Exploring a minibinder's fit to a bacterial cupin domain

The most distinctive residue at this site is a tryptophan on the target, a cupin domain-containing protein from Bacteria. Every structure and effect described here comes from a structural model, so treat each one as likely but unverified; nothing was measured.

The target sequence: MPEKEKPESRTNRPIAVPATSVPPRKKKTAYPPPFASRVEGREKRKLGDFFGLKNFGVNLTRLAPGASSALRHAHSVQDEWIYVLEGNPTLVTDEGETLLSPGMCAGFRGGDGNAHHLVNKTEQTVAYIEVGDRSPGDEASYPDDDLVARLVDGRWEFFHKDGRPYGEG

The starting minibinder: GNDSSDEDLTEEERIELYREAYEGFADWLLEEALALARTDAQRAEARDLHDITYFAARNAEGGNFEFFEYYRDELLDFIAELRQ

The predicted pose of the binder on its target:
Amino acid sequence: MPEKEKPESRTNRPIAVPATSVPPRKKKTAYPPPFASRVEGREKRKLGDFFGLKNFGVNLTRLAPGASSALRHAHSVQDEWIYVLEGNPTLVTDEGETLLSPGMCAGFRGGDGNAHHLVNKTEQTVAYIEVGDRSPGDEASYPDDDLVARLVDGRWEFFHKDGRPYGEG
Amino acid sequence: GNDSSDEDLTEEERIELYREAYEGFADWLLEEALALARTDAQRAEARDLHDITYFAARNAEGGNFEFFEYYRDELLDFIAELRQ
């Protein structure tokens, strides 16, 4: 038997793995119909959750040609940050479009109102790290869509802008 | 955008996620070893160490990854030798 023995178990959670070895989650989006199709071609590996992190999310996200990271949105409380690993996503904000390259990063402070998302307008795969905190009481606004989201007890709930909820699944 | 914690996975489902990640880790290490290898003998040894490591992950029971960790370290040592 190997002589390399851990002194004690830490709930069997891995210490370190290649990020690409973490499988993508099968639940592809929290968005209700009809918005779920708007993120087709997006693949997320939930790295933070893999390690049991609770206070913020860290994702390795890939966008196939034509895919978007999300509906264009702004958070009222939660910060978001991205770091581009591969490819050239277009960052779309209220101020316009910015073509990004590997090594570039962008940040969006909760409450700044600058609605944003990434779009892969190229023929190559885009990959990036996304970090977002999980502060309670957050709302997401979507200037281009009839959608508002509210974070309630760790779970996103979705509404029309007139306040009606989206229907059951 | 709408990041939230993982769904309520059972312990068994979480352990399976760990097996898959460690199988992928073995694959990832094989790619490194093959990129460094210069002889057919070195490539064969890389593949042998990979297979043992991979199946140690796949066959882990009850969240016990001790065999995977041992063979992962053997494969890492082999990679370190190739870098010389």
């Amino acid at each position: 038997m190997p002589e390399k023995e851990k002194p004690e178990s830490r709930t069997n959670r891995p210490i370190a793995v290649p990020a690409t070895s973490v499988p993508p989650r099968k639940k592809k989006t929290a968005y209700p119909p009809p918005f779920a199709s708007r993120v087709e071609g997006r693949e997320k590996r939930k790295l933070g959750d893999f390690f049991g992190l609770k206070n913020f999310g860290v994702n390795l996200t890939r966008l196939a040609p034509g895919a978007s990271s999300a509906l264009r949105h702004a958070h009222s409380v939660q910060d978001e940050w991205i770091y581009v690993l591969e490819g050239n996503p277009t960052l779309v904000t209220d101020e316009g479009e910015t073509l990004l390259s590997p090594g570039m990063c962008a940040g969006f402070r909760g409450g700044d109102g600058n609605a944003h998302h990434l779009v892969n307008k190229t023929e190559q795969t885009v990959a990036y790290i996304e970090v977002g905190d999980r502060s309670p009481g957050d709302e997401a606004s979507y200037p281009d869509d009839d959608l508002v989201a509210r974070l309630v007890d760790g779970r996103w709930e979705f509404f029309h802008k007139d306040g009606r909820p989206y229907g059951e699944g | 955008g709408n990041d939230s914690s993982d769904e309520d996975l059972t312990e068994e489902e979480r352990i399976e996620l760990y097996r898959e990640a460690y199988e992928g880790f073995a694959d990832w290490l094989l790619e490194e070893a093959l990129a460094l290898a210069r002889t057919d003998a070195q490539r064969a040894e890389a593949r042998d160490l990979h297979d043992i490591t991979y199946f140690a992950a796949r066959n882990a029971e009850g969240g016990n990854f001790e065999f995977f960790e041992y063979y992962r370290d053997e494969l890492l040592d082999f990679i370190a030798e190739l870098r010389q």

That tryptophan is the target's W156. Together with F158 and Y142 it makes an aromatic patch, and the binder's N2 sits on it. Close by lies a charged stretch of the target, with K44, K46 and R134 on one side of the ledger and D49 and E80 on the other. The binder's N-terminal loop runs along it. A third region is greasy: P14, V17, P18, P23 and F50 meet the binder's first helix through L17, Y18, A21, Y22, F25 and W28.

Each trial changes two binder residues in the template, meaning the best design so far. If the variant is predicted to bind better, it becomes the new template; otherwise the template stays. Try to guess each answer before reading on.

1. Two helix 1 residues change here. In the template, the binder's L17 rests on the target's P23 and F50, while F25 covers V17 and P18. Would the L17I, F25M variant bind the target less well than the template? Yes, far less well, by prediction, so the template stays. The model finds no settled placement for either new side chain. One inference is that methionine, lacking an aromatic ring, is a poor stand-in against V17 and P18, but L17I may share the blame.

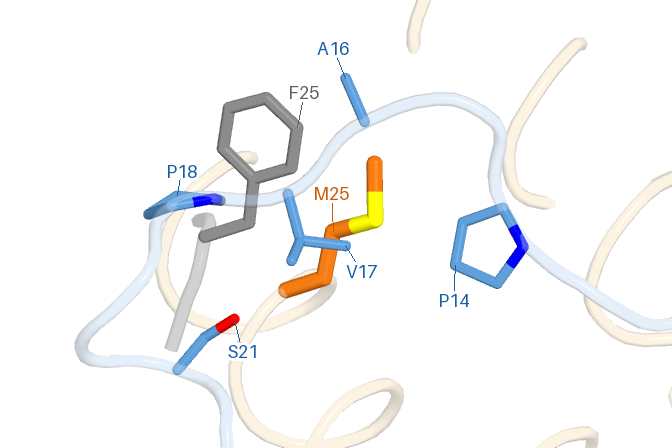
Close-up of F25M, with the old side chain in gray, the new one in orange and the target's P14, A16, V17, P18 and S21 in blue. Here and below, any dashes link polar atoms that lie close in one sampled model; the text counts only contacts that most of the models share.

2. L17 again touches P23 and F50. One helical turn on, the binder's A21 touches F50, and its backbone hydrogen-bonds to the target's S21. Is the L17M, A21M variant a poorer binder of the target than the template? Yes, a poorer binder is predicted, and the template is kept. The binder shifts. M21 reaches V22, P23 and F50, but M17 is left with only a slight touch on D49, and Y18 loses N12, R13 and P14. Probably the bulkier residue at 21 takes up room the helix needs, though the two substitutions can't be separated.

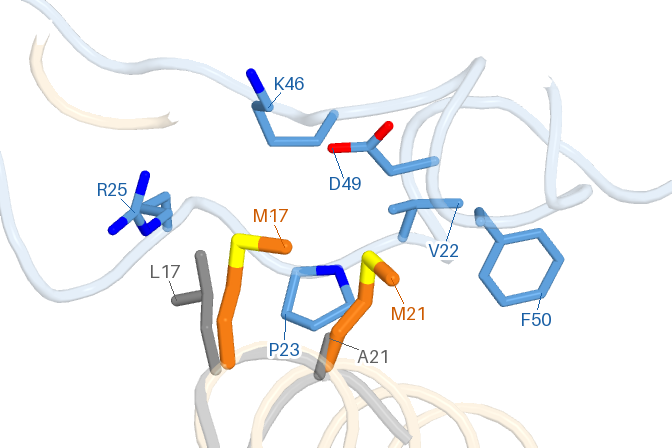
Close-up of A21M and L17M, the old binder laid onto the new pose, with the target's V22, P23, R25, K46, D49 and F50.

3. Now a loop residue joins a helix residue. The binder's E7 only grazes the target's K27, and L17 still sits on P23 and F50. Does the E7W, L17K variant hold on to the target more tightly? Seemingly not; its predicted grip loosens drastically, and the template stands. Neither new side chain gets a trustworthy position. Lysine's charge is likely a poor match for the nonpolar surface of P23 and F50, but the loss of an acid at 7 could matter as well.

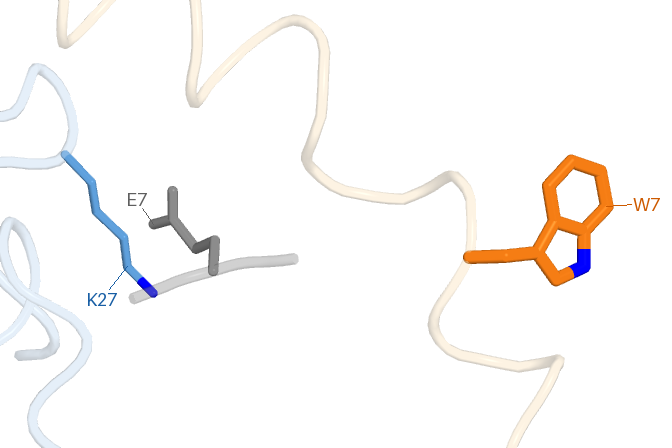
Close-up of E7W, the variant laid onto the earlier design's pose, with the target's K27.

4. A21 returns, with its contact on F50 and its backbone bond to S21. Its partner, E69 on helix 3, has no lasting contact with the target. In terms of binding, is the A21T, E69Y variant an improvement or a regression over the template? Neither; it is predicted to perform on par, so the template is unchanged. T21 keeps the old contacts and adds V17 and V22, and Y69 touches N12, R13 and P14. Meanwhile Y18 gives up N12 and P14, and Y22 gives up V17. The gains and losses plausibly cancel.

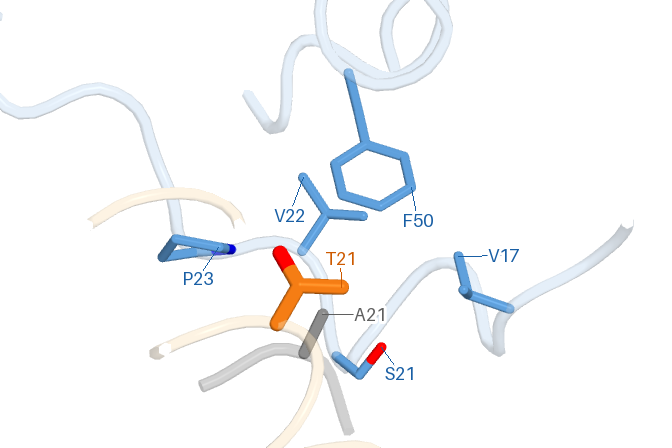
Close-up of A21T, with the target's V17, S21, V22, P23 and F50.

5. The binder's N2 hydrogen-bonds to the target's Y142 and sits against W156 and F158. F25 lies on V17 and P18. Should N2S, F25W be considered a gain-of-binding variant? No, binding is predicted to be neutral, and the template remains. S2 keeps the bond to Y142 and the contact with W156 but no longer reaches F158. W25 keeps V17 and P18 and adds A16. A likely reading is that a second aromatic serves at 25, while the smaller serine covers a little less.

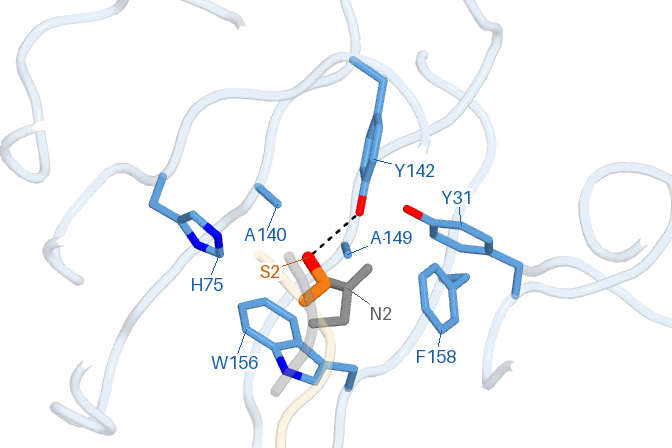
Close-up of N2S, with the target's Y31, H75, A140, Y142, A149, W156 and F158.

6. The binder's D6 lies against the target's D49, an acid beside an acid, yet its backbone hydrogen-bonds there. F65, on helix 3, makes slight contact with N12. Before I put D6S, F65M on the order sheet, tell me: does it hurt binding to the target? Yes, binding is predicted to suffer, and the template is retained. S6 turns to R134 and leaves D49, while M65 has no steady contact. Removing the acid relieves a repulsion but also removes a charge from a region rich in lysine and arginine, which may be the larger effect.

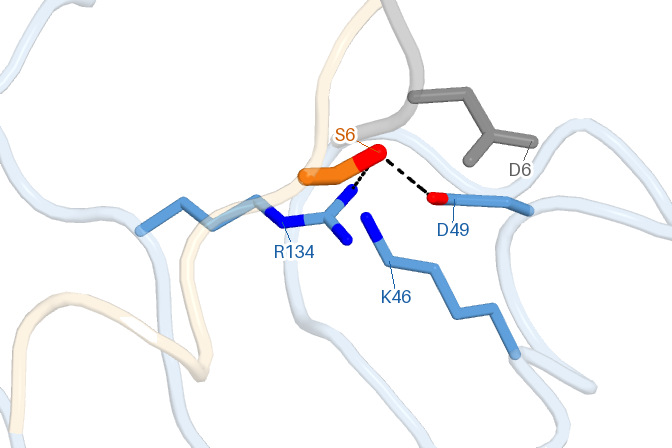
Close-up of D6S, the old binder laid onto the new pose, with the target's K46, D49 and R134.

7. E7 grazes K27, and the helix residue Y22 lies on the target's P14 and V17. E7D shortens an acid by one carbon; Y22F removes a hydroxyl. Would the E7D, Y22F variant bind the target less well than the template? Yes, far less well in the model's estimate, so the template holds. No dependable placement emerges for either residue. With so little contact at E7 beforehand, the contacts don't explain so large a drop, and neither substitution can be singled out.

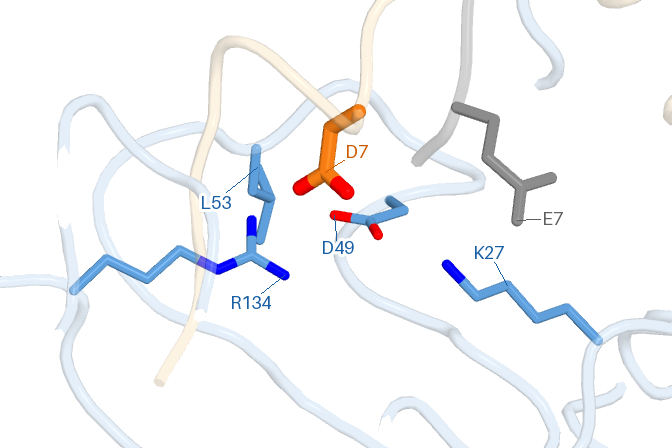
Close-up of E7D, the variant laid onto the earlier design's pose, with the target's K27, D49, L53 and R134.

8. Y22F comes back with a different partner. The binder's S5 just grazes K46, D49 and R134, and Y22 is on P14 and V17 as before. Is the S5W, Y22F variant a poorer binder of the target than the template? No, an equivalent binder is predicted, and the template stays. W5 spreads over R25, T29, A30 and W156, F22 keeps both of its contacts, and D3 gains a salt bridge with K44. Why all this new contact brings no gain is not clear from the contacts.

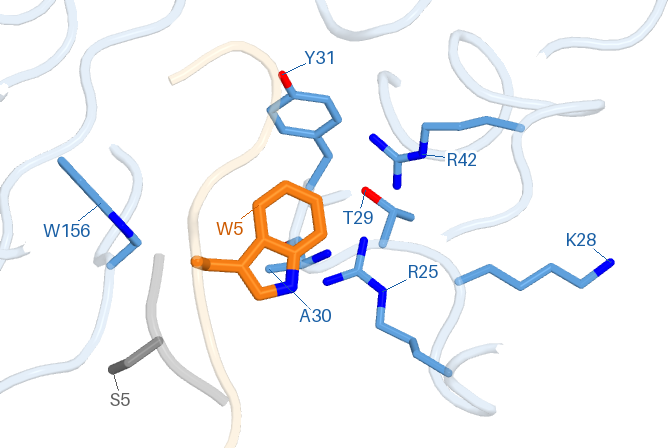
Close-up of S5W, the old binder laid onto the new pose, with the target's R25, K28, T29, A30, Y31, R42 and W156.

9. N2 bonds to Y142 and touches W156 and F158; A21 touches F50 and bonds to S21 through its backbone. Does the N2L, A21Y variant hold on to the target more tightly? Seemingly not; its predicted grip loosens, and the template is kept. The binder shifts. L2 leaves the aromatic patch for G57, E130, V131 and G132, and Y21 reaches P14, V17, S21 and F50 while Y18 loses N12 and P14. A likely cost is the large side chain at 21 crowding its neighbors, though L2's move may count too.

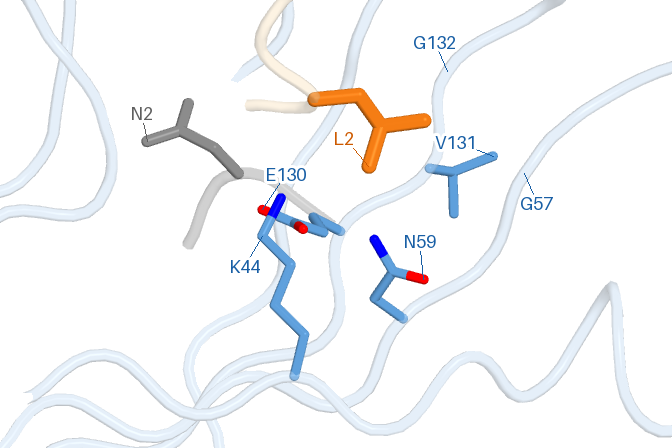
Close-up of N2L, the old binder laid onto the new pose, with the target's K44, G57, N59, E130, V131 and G132.

10. Here two helix aromatics give way to branched aliphatics. The binder's Y18 touches N12, R13, P14 and F50, and F25 covers V17 and P18. In terms of binding, is the Y18I, F25V variant an improvement or a regression over the template? A regression, and a large one by prediction; the template is unchanged. The model can't place either new residue with confidence. Losing two rings at once probably strips much of the helix's cover over the prolines, but the shares can't be divided.

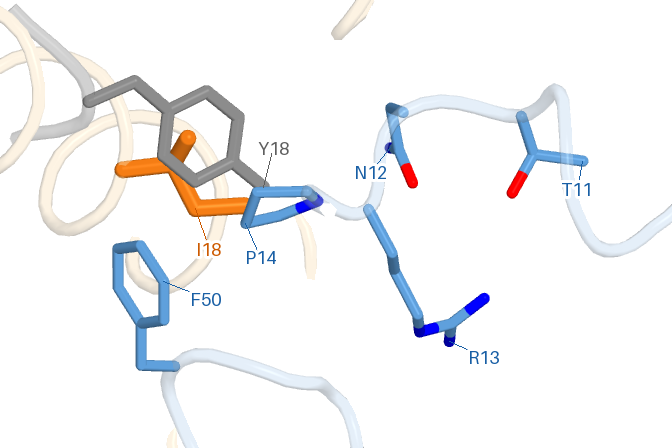
Close-up of Y18I, with the target's T11, N12, R13, P14 and F50.

11. Back to the loop. N2 has its bond to Y142 and its contacts with W156 and F158, and the backbone of the binder's S4 hydrogen-bonds to K46 and R134. Should N2P, S4D be considered a gain-of-binding variant? Yes, it is predicted to gain binding, and both substitutions enter the template. P2 touches H75, A140, A149, W156 and F158, and D4 forms a salt bridge with K44, at the cost of G1's backbone bond to E80. A nonpolar residue on the aromatic patch and an acid beside a lysine both make chemical sense; which matters more is unknown.

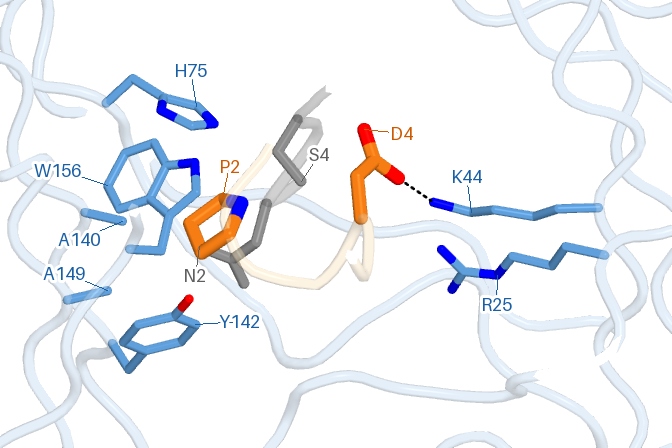
Close-up of N2P and S4D, with the target's R25, K44, H75, A140, Y142, A149 and W156.

12. In this template the backbone of S5 hydrogen-bonds to K46, and the helix residue W28 lies on P18. Before I put S5E, W28L on the order sheet, tell me: does it hurt binding to the target? Yes, binding is expected to suffer, and the template stays. E5 keeps the backbone bond and adds W156, and L28 still touches P18. The contacts therefore explain little; leucine's smaller surface on P18 is one possible cause.

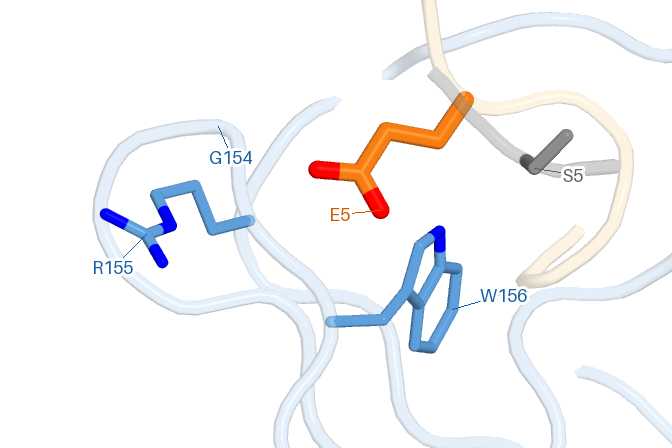
Close-up of S5E, the old binder laid onto the new pose, with the target's G154, R155 and W156.

13. S5 has its backbone bond to K46, and F25 has V17 and P18. Would the S5H, F25V variant bind the target less well than the template? Yes, much less well according to the model, so the template remains. H5 moves to R155, V25 keeps V17 but loses P18, and Y22 loses V17. A new salt bridge from D6 to R25 doesn't make up for it. Valine is probably too small to cover both target residues, although H5 may contribute.

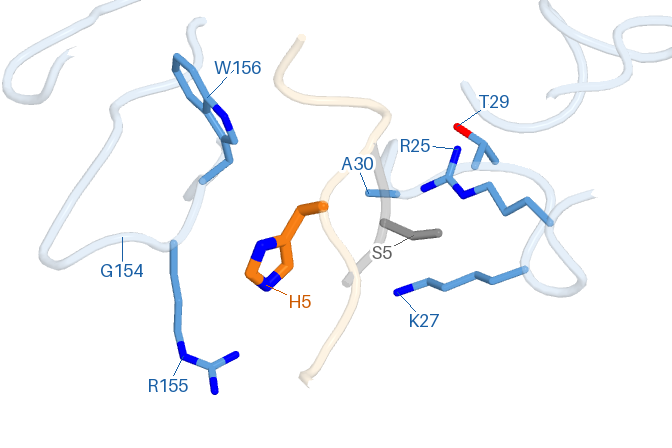
Close-up of S5H, with the target's R25, K27, T29, A30, G154, R155 and W156.

14. The binder's R14 has no steady contact with the target, while Y22 touches P14 and V17. Is the R14A, Y22F variant a poorer binder of the target than the template? Yes, a poorer binder is predicted, and the template is kept. Yet A14 is as free of contact as R14 was, and F22 holds the same two residues. Nothing in the contacts accounts for the loss.

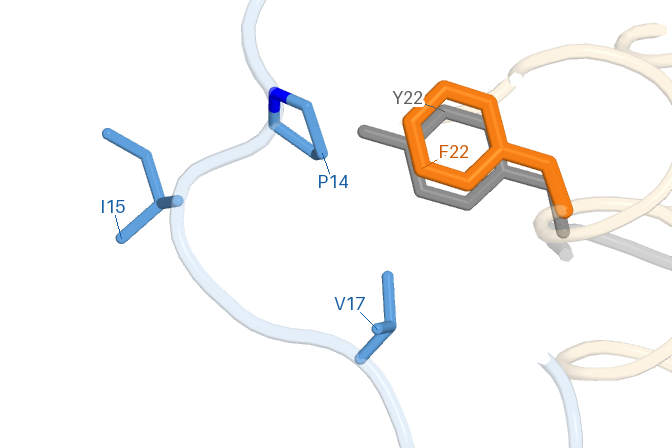
Close-up of Y22F, with the target's P14, I15 and V17.

15. R14 appears again, still without steady contact, alongside G63, a loop residue that brushes N12. Does the R14Y, G63A variant hold on to the target more tightly? Seemingly not; its predicted grip stays similar, and the template is unchanged. Y14 makes only faint contact with D49 and F50, and A63 settles against N12. Such small additions at the edge probably count for little.

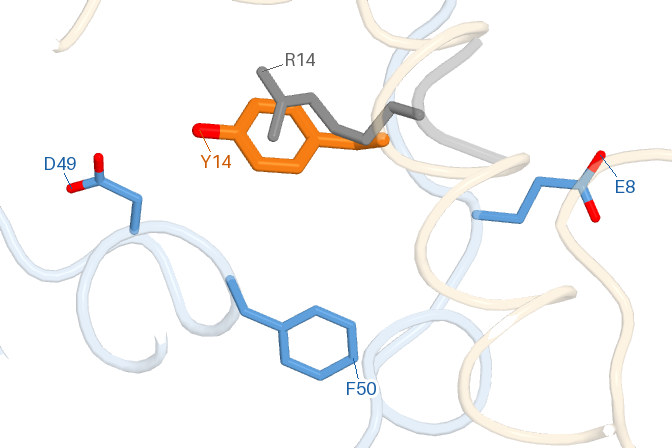
Close-up of R14Y, with the target's E8, D49 and F50.

16. S5 offers its backbone bond to K46, and F25 lies on V17 and P18. In terms of binding, is the S5F, F25Y variant an improvement or a regression over the template? An improvement, by prediction, and both substitutions are carried forward. F5 keeps the backbone bond and adds R25, K27, T29 and A30, while Y25 holds V17 and P18. Nearby, P2 gains Y142, G1 regains E80, and D4 trades its salt bridge with K44 for one with K46. The added aromatic surface at 5 is the likelier source, though the pair was not separated.

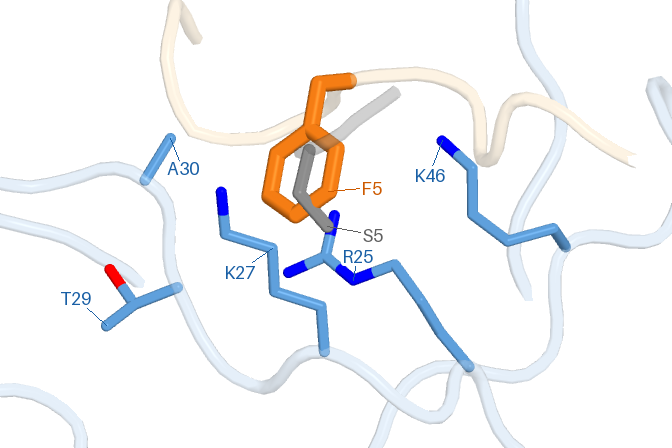
Close-up of S5F, with the target's R25, K27, T29, A30 and K46.

17. D4 now has a salt bridge with K46 and a hydrogen bond to N59, with the target's acidic E130 nearby. Y25 covers V17 and P18. Should D4A, Y25A be considered a gain-of-binding variant? No, it is predicted to lose binding, and by a wide margin; the template holds. Neither alanine is placed reliably. Alanine brings neither a charge for the lysine nor a ring for the proline, so both losses plausibly hurt, in unknown proportion.

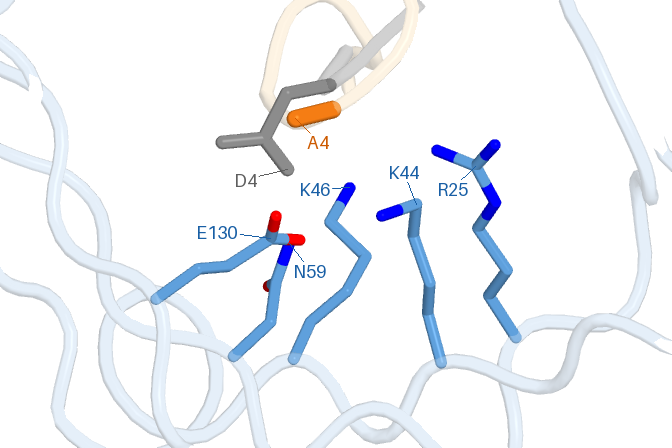
Close-up of D4A, with the target's R25, K44, K46, N59 and E130.

18. The binder's D8 and L9, at the end of the loop, have no steady contact with the target. Before I put D8Y, L9Y on the order sheet, tell me: does it hurt binding to the target? No, it is actually predicted to help, and both tyrosines join the template. Y8 hydrogen-bonds to R134 and to the backbone of K54, and touches both residues; Y9 lies on K46 and D49. The binder shifts, so D3 gains a salt bridge with R25 while D4 loses K46 and N59. Tyrosine's mix of ring and hydroxyl likely suits this polar stretch.

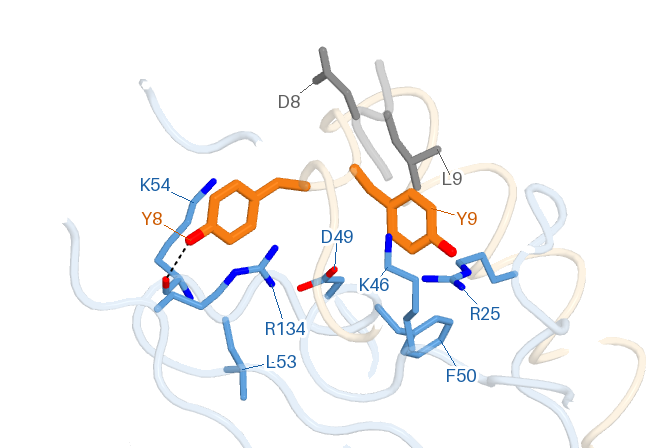
Close-up of D8Y and L9Y, the old binder laid onto the new pose, with the target's R25, K46, D49, F50, L53, K54 and R134.

The best design overall is this last template, carrying N2P, S4D, S5F, D8Y, L9Y and F25Y. It is predicted to bind far better than the starting design.

The final minibinder: GPDDFDEYYTEEERIELYREAYEGYADWLLEEALALARTDAQRAEARDLHDITYFAARNAEGGNFEFFEYYRDELLDFIAELRQ

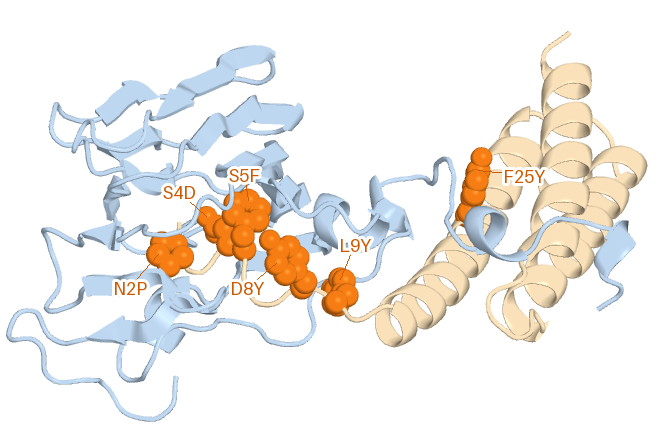
The whole final complex, target in pale blue and binder in pale orange, with the side chains that differ from the start shown as orange spheres.

What does this target want from a binder? The predictions favor a loop that mixes acids with aromatics, followed by a helix that keeps its greasy face.

At position 2, a compact nonpolar residue such as proline suits the patch around H75, Y142, W156 and F158. Serine was tolerated there, while leucine moved away. At position 4, an acid can pair with K44 or K46. Position 5 favors phenylalanine; tryptophan was neutral, and glutamate and histidine appeared only in losing pairs. Acids at 6 and 7 look worth keeping, since each change there came with a loss, and in the final model they pair with R25, K46 and R155. Tyrosines at 8 and 9 are favored as a pair.

On the helix, position 25 wants an aromatic ring against V17 and P18: tryptophan and tyrosine were accepted, while methionine, valine and alanine all came with large losses. Leucine at 17 is best left alone, and position 21 best kept small, since methionine and tyrosine there accompanied losses and threonine did not. Y18 and W28 also look worth keeping, on the evidence of one trial each. Y22F gave mixed results, so its hydroxyl remains an open question.

Because substitutions were always paired, these lessons describe tendencies, not proven single effects.